# A minibinder at the helix and strands of a Trichinella DUF4440 protein

The target is a DUF4440 domain-containing protein from Trichinella, or possibly one domain of it: MAVNDAEINEGWKLNFQAQPKLFPLEFSGLINKELREKLEKRIEDYSKQLISANWNSLDGFFYPTNAKVIFPDGKTVNSKEEIVNRLKKESEEKKHQVSYRVEEVVGCDDWAFTRGTFKIQLDKQELDHGKYIIVWRKYKDEYMIYNFIFNSSKSEAK

The starting binder has 72 residues: DERERFRRILAEISDDDDESVRRILEEFGSIDDALQGLAAFLREEDESDPASYEAVRKLAAILLQVMKRLHR

Predicted complex (target, then binder):
Amino acid sequence: MAVNDAEINEGWKLNFQAQPKLFPLEFSGLINKELREKLEKRIEDYSKQLISANWNSLDGFFYPTNAKVIFPDGKTVNSKEEIVNRLKKESEEKKHQVSYRVEEVVGCDDWAFTRGTFKIQLDKQELDHGKYIIVWRKYKDEYMIYNFIFNSSKSEAK
Amino acid sequence: DERERFRRILAEISDDDDESVRRILEEFGSIDDALQGLAAFLREEDESDPASYEAVRKLAAILLQVMKRLHR
């Protein structure tokens, strides 16, 4: 059983290397520096709107139709309006600093994803941290959040 | 309809020897199921284990290709 899991993970590595049409070399993080920098700026700008409670501006980061967020409790929110409403509700009671770190970017035409970590702080004290993935989709030449999945280490600890 | 289209796209991007795609076809019947699976996998992933990050990365990359084809 444990050996099968290790063999499965090793198989994923080999398939990743053998599937160039899934991971075009020109979209790797080393080769596509422009895409990485663009998406790093996008998520930084997103976090600034979230921290500043600029909900109308934050709404503009989500793809116009069918945007979806899966929150750390596992619940999926499928409406841009409900996504922003939930984010607003969760942040109105406290001024939290949220920062994102991008660890990997992969792009494919009008689609991209970012994988990384985030931290939530209050007055330089870490309140939470976790991992995230964002699927981006281009709309009028700007990458918009199409799917946003994140977890929280505090939710798992409880 | 969407479930059938999802399965067709996964079959199109899988080769006979692409076990990762085949496992996705066996476990998930829709984009929503796959996103929930990715979210659960991300919650369970050991931050110090590179193999866990690799599995998350592969699943996310496969979903990216499926979404590209669904919205072509």

The site spans a target helix bearing Trp12 and Phe16, a loop bearing Leu22 and Phe23, and strands that mix hydrophobic residues (Trp111, Ile133, Ile149) with charged ones (Glu104, Arg115, Lys131). The binder meets it mainly through helices 3 and 4. Every structure and binding outcome here is computed, and none is measured.

## Binder helices 3 and 4 and their connecting loop

With isoleucine in place of Leu35 and histidine in place of Ile62, the complex is predicted to be far looser than with the starting design. Binder Leu35 rests against target Lys68, Asn147 and Ile149, and binder Ile62 against target Leu22. The candidate has no reliable placement. Branching near the backbone at 35 or polarity at 62 could be responsible.

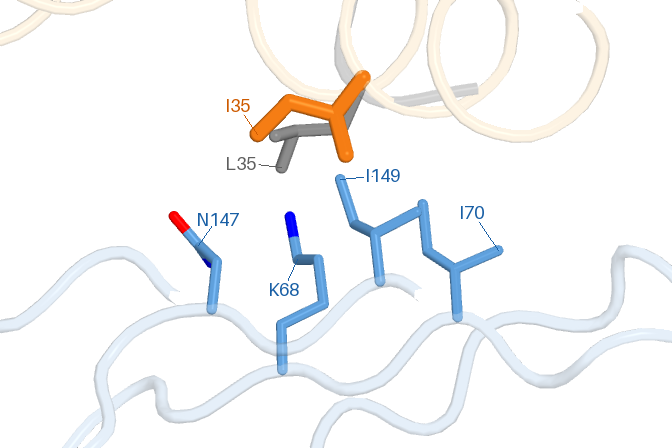
Isoleucine in place of Leu35, overlaid on the earlier pose near target Lys68, Asn147 and Ile149, with the old side chain gray, the new orange and target residues blue. Here and below, any dashes link polar atoms that lie close in one sampled model; the text counts only contacts that most of the models share.

The predicted change in binding for histidine in place of Ala51 is an increase, and this becomes the running best. Neither side chain holds a steady target contact, so the effect may be indirect. Elsewhere, binder Arg43 gains a backbone hydrogen bond to target Lys131, and binder Glu47 a hydrogen bond to target Ser153.

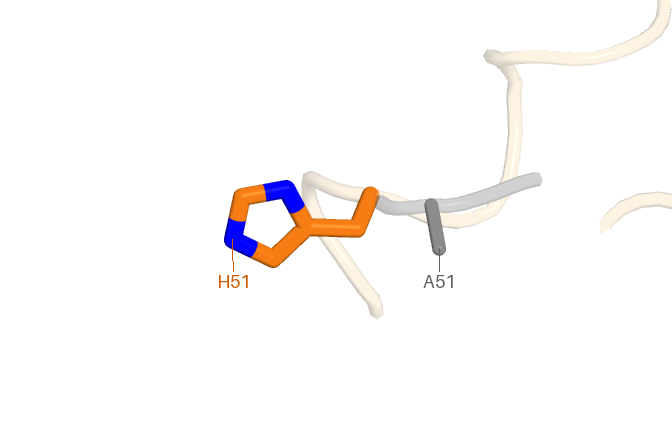
Histidine in place of Ala51, with no target residue close enough to draw.

Tyrosine in place of Glu47 strongly disfavors binding in the model. The ring lies against target Arg115 and Lys131, but the Ser153 bond and the binder's Arg43 backbone bond disappear. An acid probably suits these positive neighbors better.

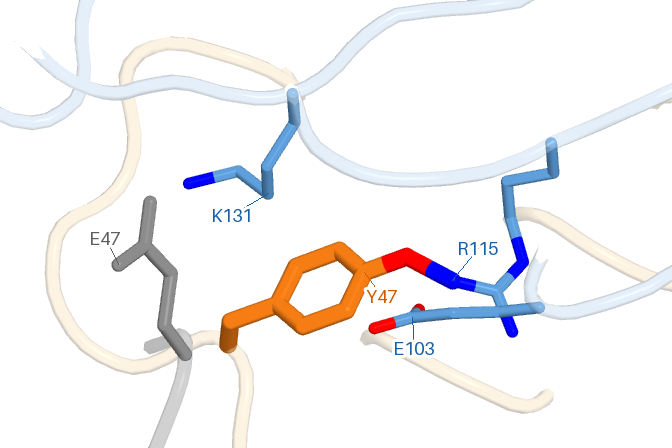
Tyrosine in place of Glu47, near target Glu103, Arg115 and Lys131.

## Binder helices 1, 2 and 4

Our model estimates that tryptophan in place of Ile24, with isoleucine in place of Met67, greatly diminishes binding. The original residues cover target aromatics: Ile24 meets Trp12, and Met67 meets Trp111 and Tyr146. The candidate's position is uncertain, perhaps because either replacement fits poorly against those rings.

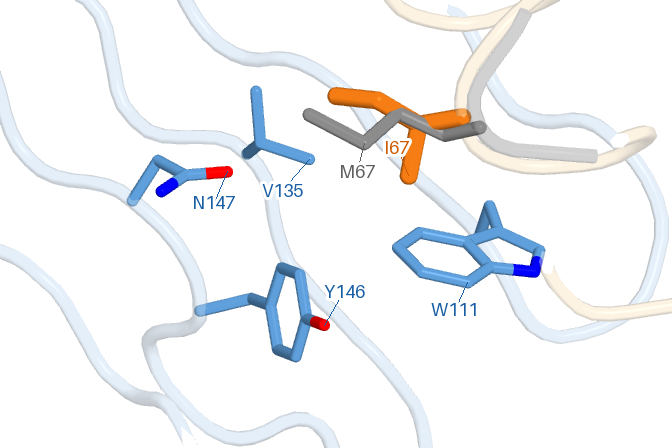
Isoleucine in place of Met67, near target Trp111, Val135 and Tyr146.

Assessed with histidine in place of Ser20 and tryptophan in place of Gln65, the binder is expected to perform much like the running best, so neither mutation is kept. Both original residues only graze the target. His20 finds no lasting partner, while Trp65 lies against target Leu22 and Phe23 and hydrogen-bonds to the Leu22 backbone. Binder Ile62 loses Leu22, so one contact may simply replace another.

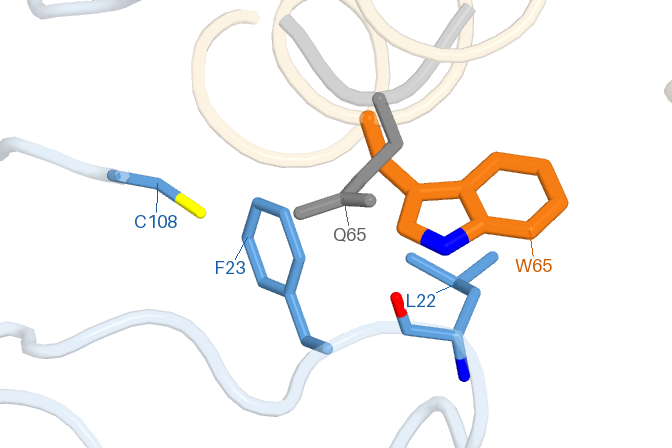
Tryptophan in place of Gln65, near target Leu22, Phe23 and Cys108.

Leucine in place of Ile9, with arginine in place of Ala11, is a predicted affinity-enhancing change, and both are carried forward. Neither helix 1 position touches the target steadily, before or after. Binder Lys68 gains contact with target Trp111, but the contacts offer little explanation.

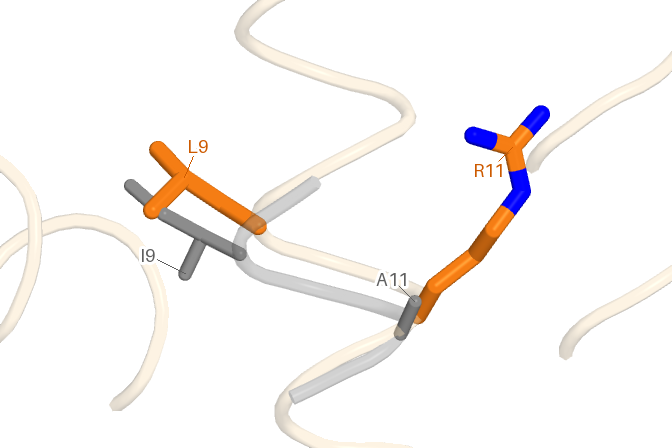
Leucine in place of Ile9 and arginine in place of Ala11, with no target residue close enough to draw.

## Around target Lys131 and Trp111

The complex bearing leucine in place of Glu47 and arginine in place of binder Lys68 is likely far looser than with the running best. Arg68 preserves the contacts with target Cys108 and Trp111 and the salt bridge to Asp109. Leu47 still touches target Lys131 but offers no negative charge, which may matter more. The binder shifts and loses its Arg43 backbone bond.

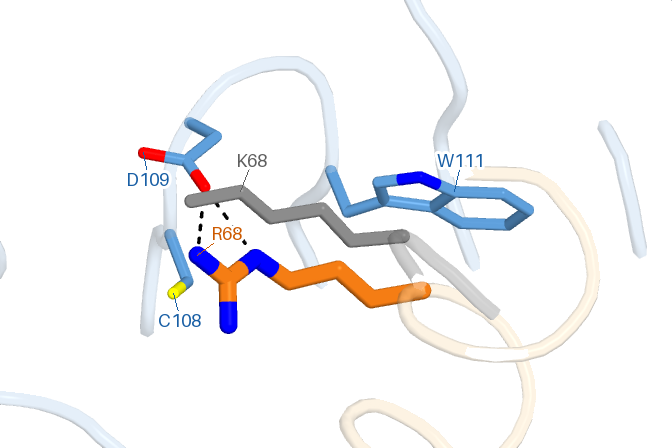
Arginine in place of binder Lys68, near target Cys108, Asp109 and Trp111.

For proline in place of Asp18 with arginine in place of Tyr53, the computed change in binding is a large decrease. Pro18 gives up faint contacts with target Gln19 and Leu22. Tyr53 lies against target Arg115 and Lys131, whereas Arg53 loses Lys131 and puts positive charge beside Arg115. Repulsion may explain why the binder moves, though proline could also distort helix 2.

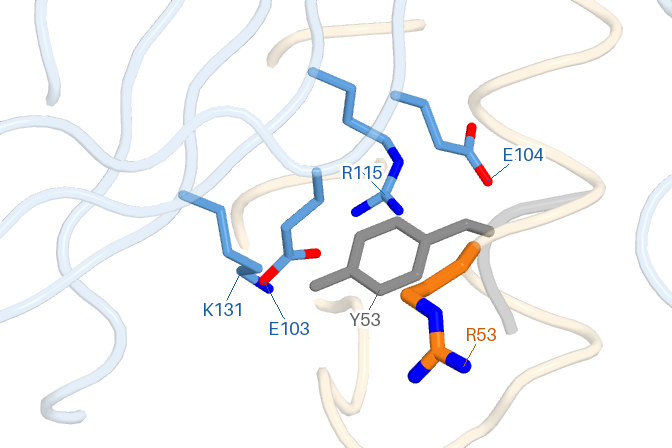
Arginine in place of Tyr53, near target Glu104, Arg115 and Lys131.

Leucine in place of Ala61, with valine in place of binder Lys68, is predicted to disfavor binding strongly. Leu61 reaches beyond target Phe23 to Val106 and Phe113, but Val68 cannot form the Asp109 salt bridge. Binder Leu42 and Arg43 also lose their backbone bonds to target Lys131. The added hydrophobic contact apparently does not compensate.

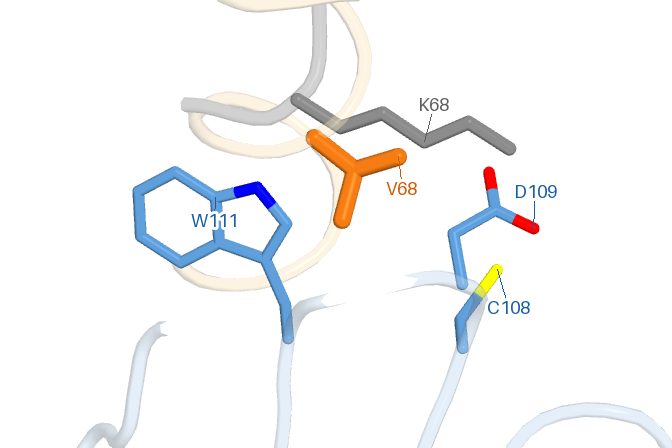
Valine in place of binder Lys68, near target Cys108, Asp109 and Trp111.

Our model estimates that histidine in place of Leu63 sharply diminishes binding. Leu63 has no steady target partner, yet the candidate cannot be placed with confidence. The leucine may support the binder's own fold, a job that a polar ring would do poorly.

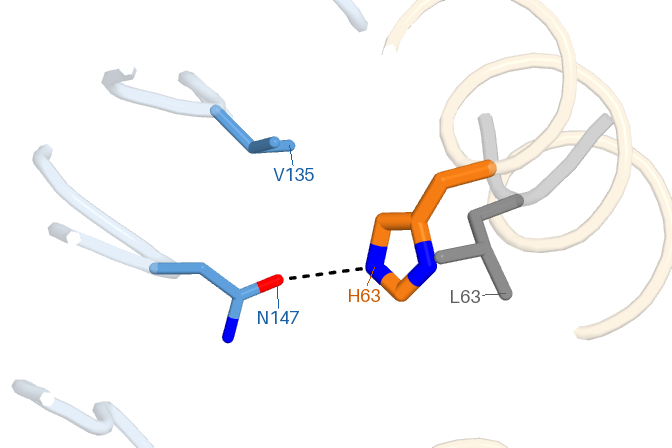
Histidine in place of Leu63, near target Val135 and Asn147.

With phenylalanine in place of Ser20 and threonine in place of Met67, the binder is predicted to underperform the running best by a wide margin. Ser20 touches target Phe16, and Phe20 adds Trp12, Gln19 and Leu22. Thr67 keeps methionine's partners, target Trp111 and Tyr146, but this short, polar side chain may cover them less well. Crowding by Phe20 is also possible.

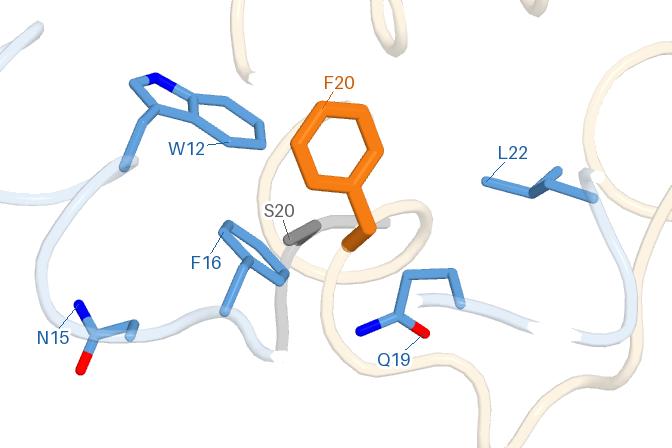
Phenylalanine in place of Ser20, near target Trp12, Phe16, Gln19 and Leu22.

Aspartate in place of Glu47, with valine in place of Leu64, enhances predicted affinity and gives a new running best. Asp47 keeps the negative charge beside target Lys131 but drops the Ser153 bond, which therefore looks dispensable. Val64 stays on target Trp111 and exchanges Ala112 for Val135, which binder Met67 now also reaches. A smaller residue may let helix 4 settle better, though the two mutations are not tested separately.

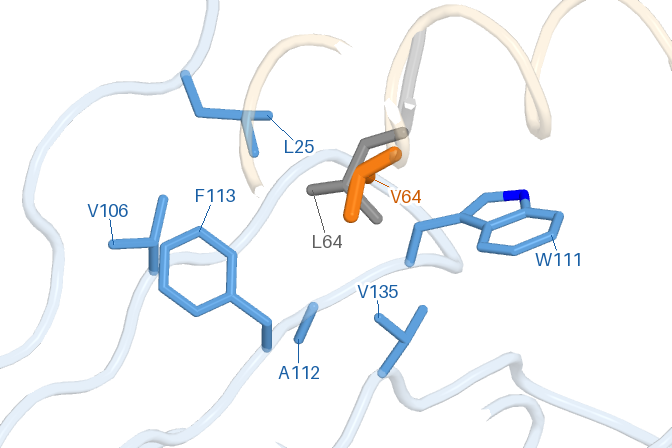
Valine in place of Leu64, near target Trp111, Ala112 and Val135.

With methionine in place of Leu35 and leucine in place of binder Lys68, the modelled complex is much looser than with the running best. Met35 keeps target Asn147 and adds Ile149. Leu68 retains lysine's neighbors but leaves target Asp109 without its salt bridge, a plausible cost. Binder Val64 also comes away from target Trp111.

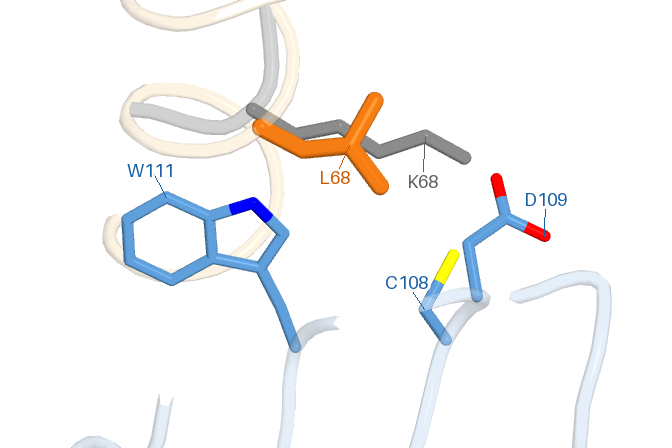
Leucine in place of binder Lys68, near target Cys108, Asp109 and Trp111.

## Around target Phe16 and Arg115

The predicted change for glutamine in place of Asp17 with valine in place of Ile62 is a large decrease in binding. Position 17 only brushes the target either way. Val62 trades target Phe16 and Leu22 for Phe23, suggesting that isoleucine's extra carbon helps span this hydrophobic patch.

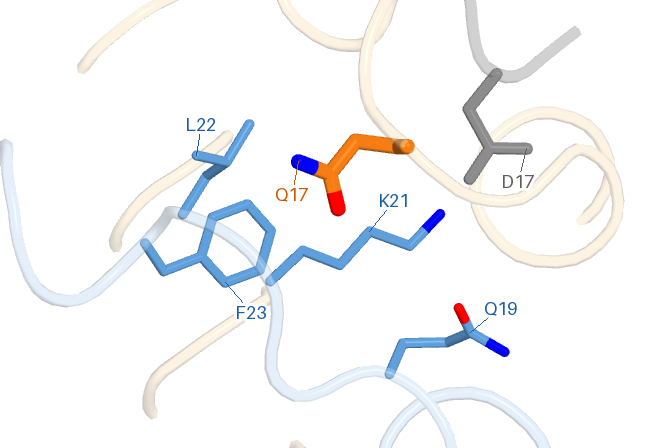
Glutamine in place of Asp17, near target Lys21 and Leu22.

Phenylalanine in place of Tyr53, with aspartate in place of Gln65, heavily disfavors computed binding. Phe53 keeps target Arg115 and Lys131, while Asp65 loses glancing contacts with target Leu25 and Cys108. The binder's Arg43 backbone bond is also lost. The missing hydroxyl could matter, as could aspartate's poor helix-forming tendency.

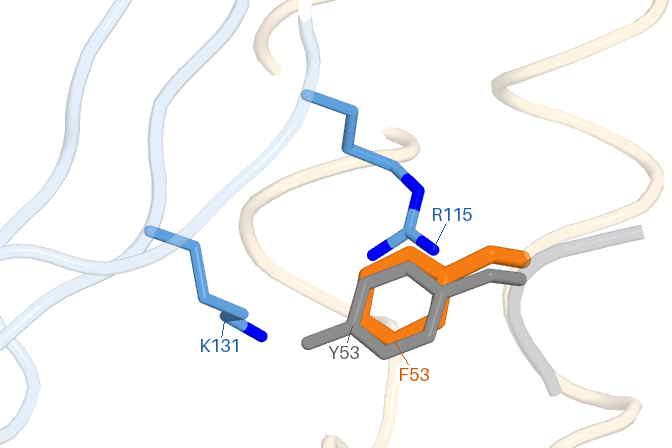
Phenylalanine in place of Tyr53, near target Arg115 and Lys131.

Our model estimates that valine in place of Ile13, with methionine in place of Val56, greatly diminishes binding. Position 13 has no steady target contact in either form. Met56 presses on target Ile133, which valine only grazes, while backbone bonds from binder Arg43 to target Lys131 and from binder Lys58 to target Phe16 vanish. The longer side chain may push the surfaces apart.

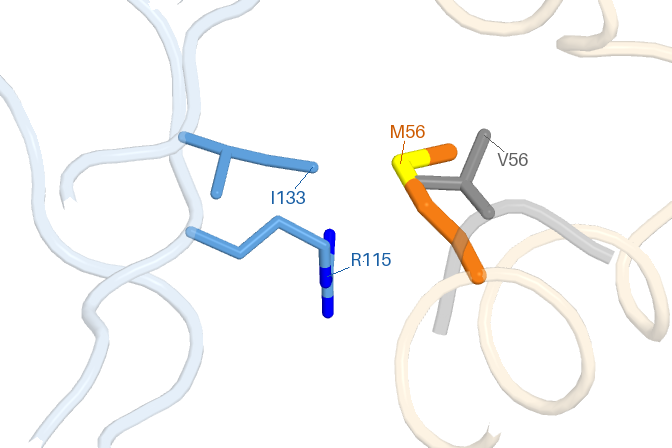
Methionine in place of Val56, near target Arg115 and Ile133.

## The whole interface

The best design overall carries Leu9, Arg11, Asp47, His51 and Val64. It is predicted to bind far better than the start, with a confidently modelled interface: DERERFRRLLREISDDDDESVRRILEEFGSIDDALQGLAAFLREEDDSDPHSYEAVRKLAAILVQVMKRLHR

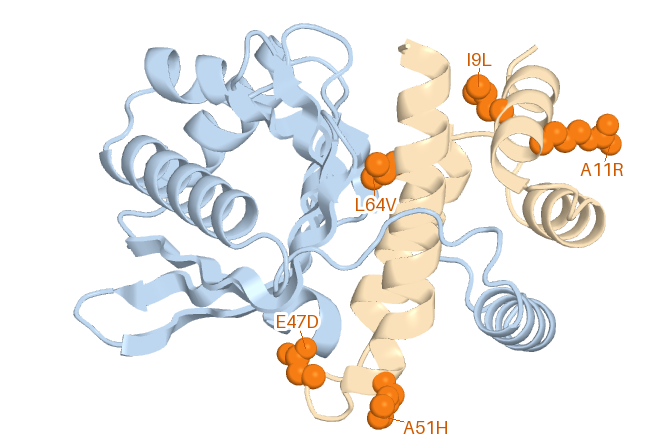
The final complex, with the target pale blue, the binder pale orange and side chains that differ from the start as orange spheres.

The predictions favor hydrophobic side chains of matched size: binder Ile24, Leu59 and Ile62 against the target's Trp12 and Phe16 patch, Leu38 against Ile133 and Ile149, and Val64 and Met67 against Trp111 and Val135. Around these, they favor complementary charges, with binder Asp32 at target Lys68, binder Arg57 at target Glu104 and binder Lys68 at target Asp109. Target Lys131 appears to want an acid at binder position 47, tyrosine at 53, and backbone hydrogen bonds from Leu42, Arg43 and Glu45.

The predictions argue against tyrosine at binder position 47 and histidine at 63. Less certainly, because these mutations come in pairs, they discourage positive charge at 53, extra bulk at 56 and 61, smaller or polar residues at 62 and 67, and an uncharged residue at 68. Added contacts often accompany weaker predicted binding, especially when the backbone bonds to target Lys131 are lost.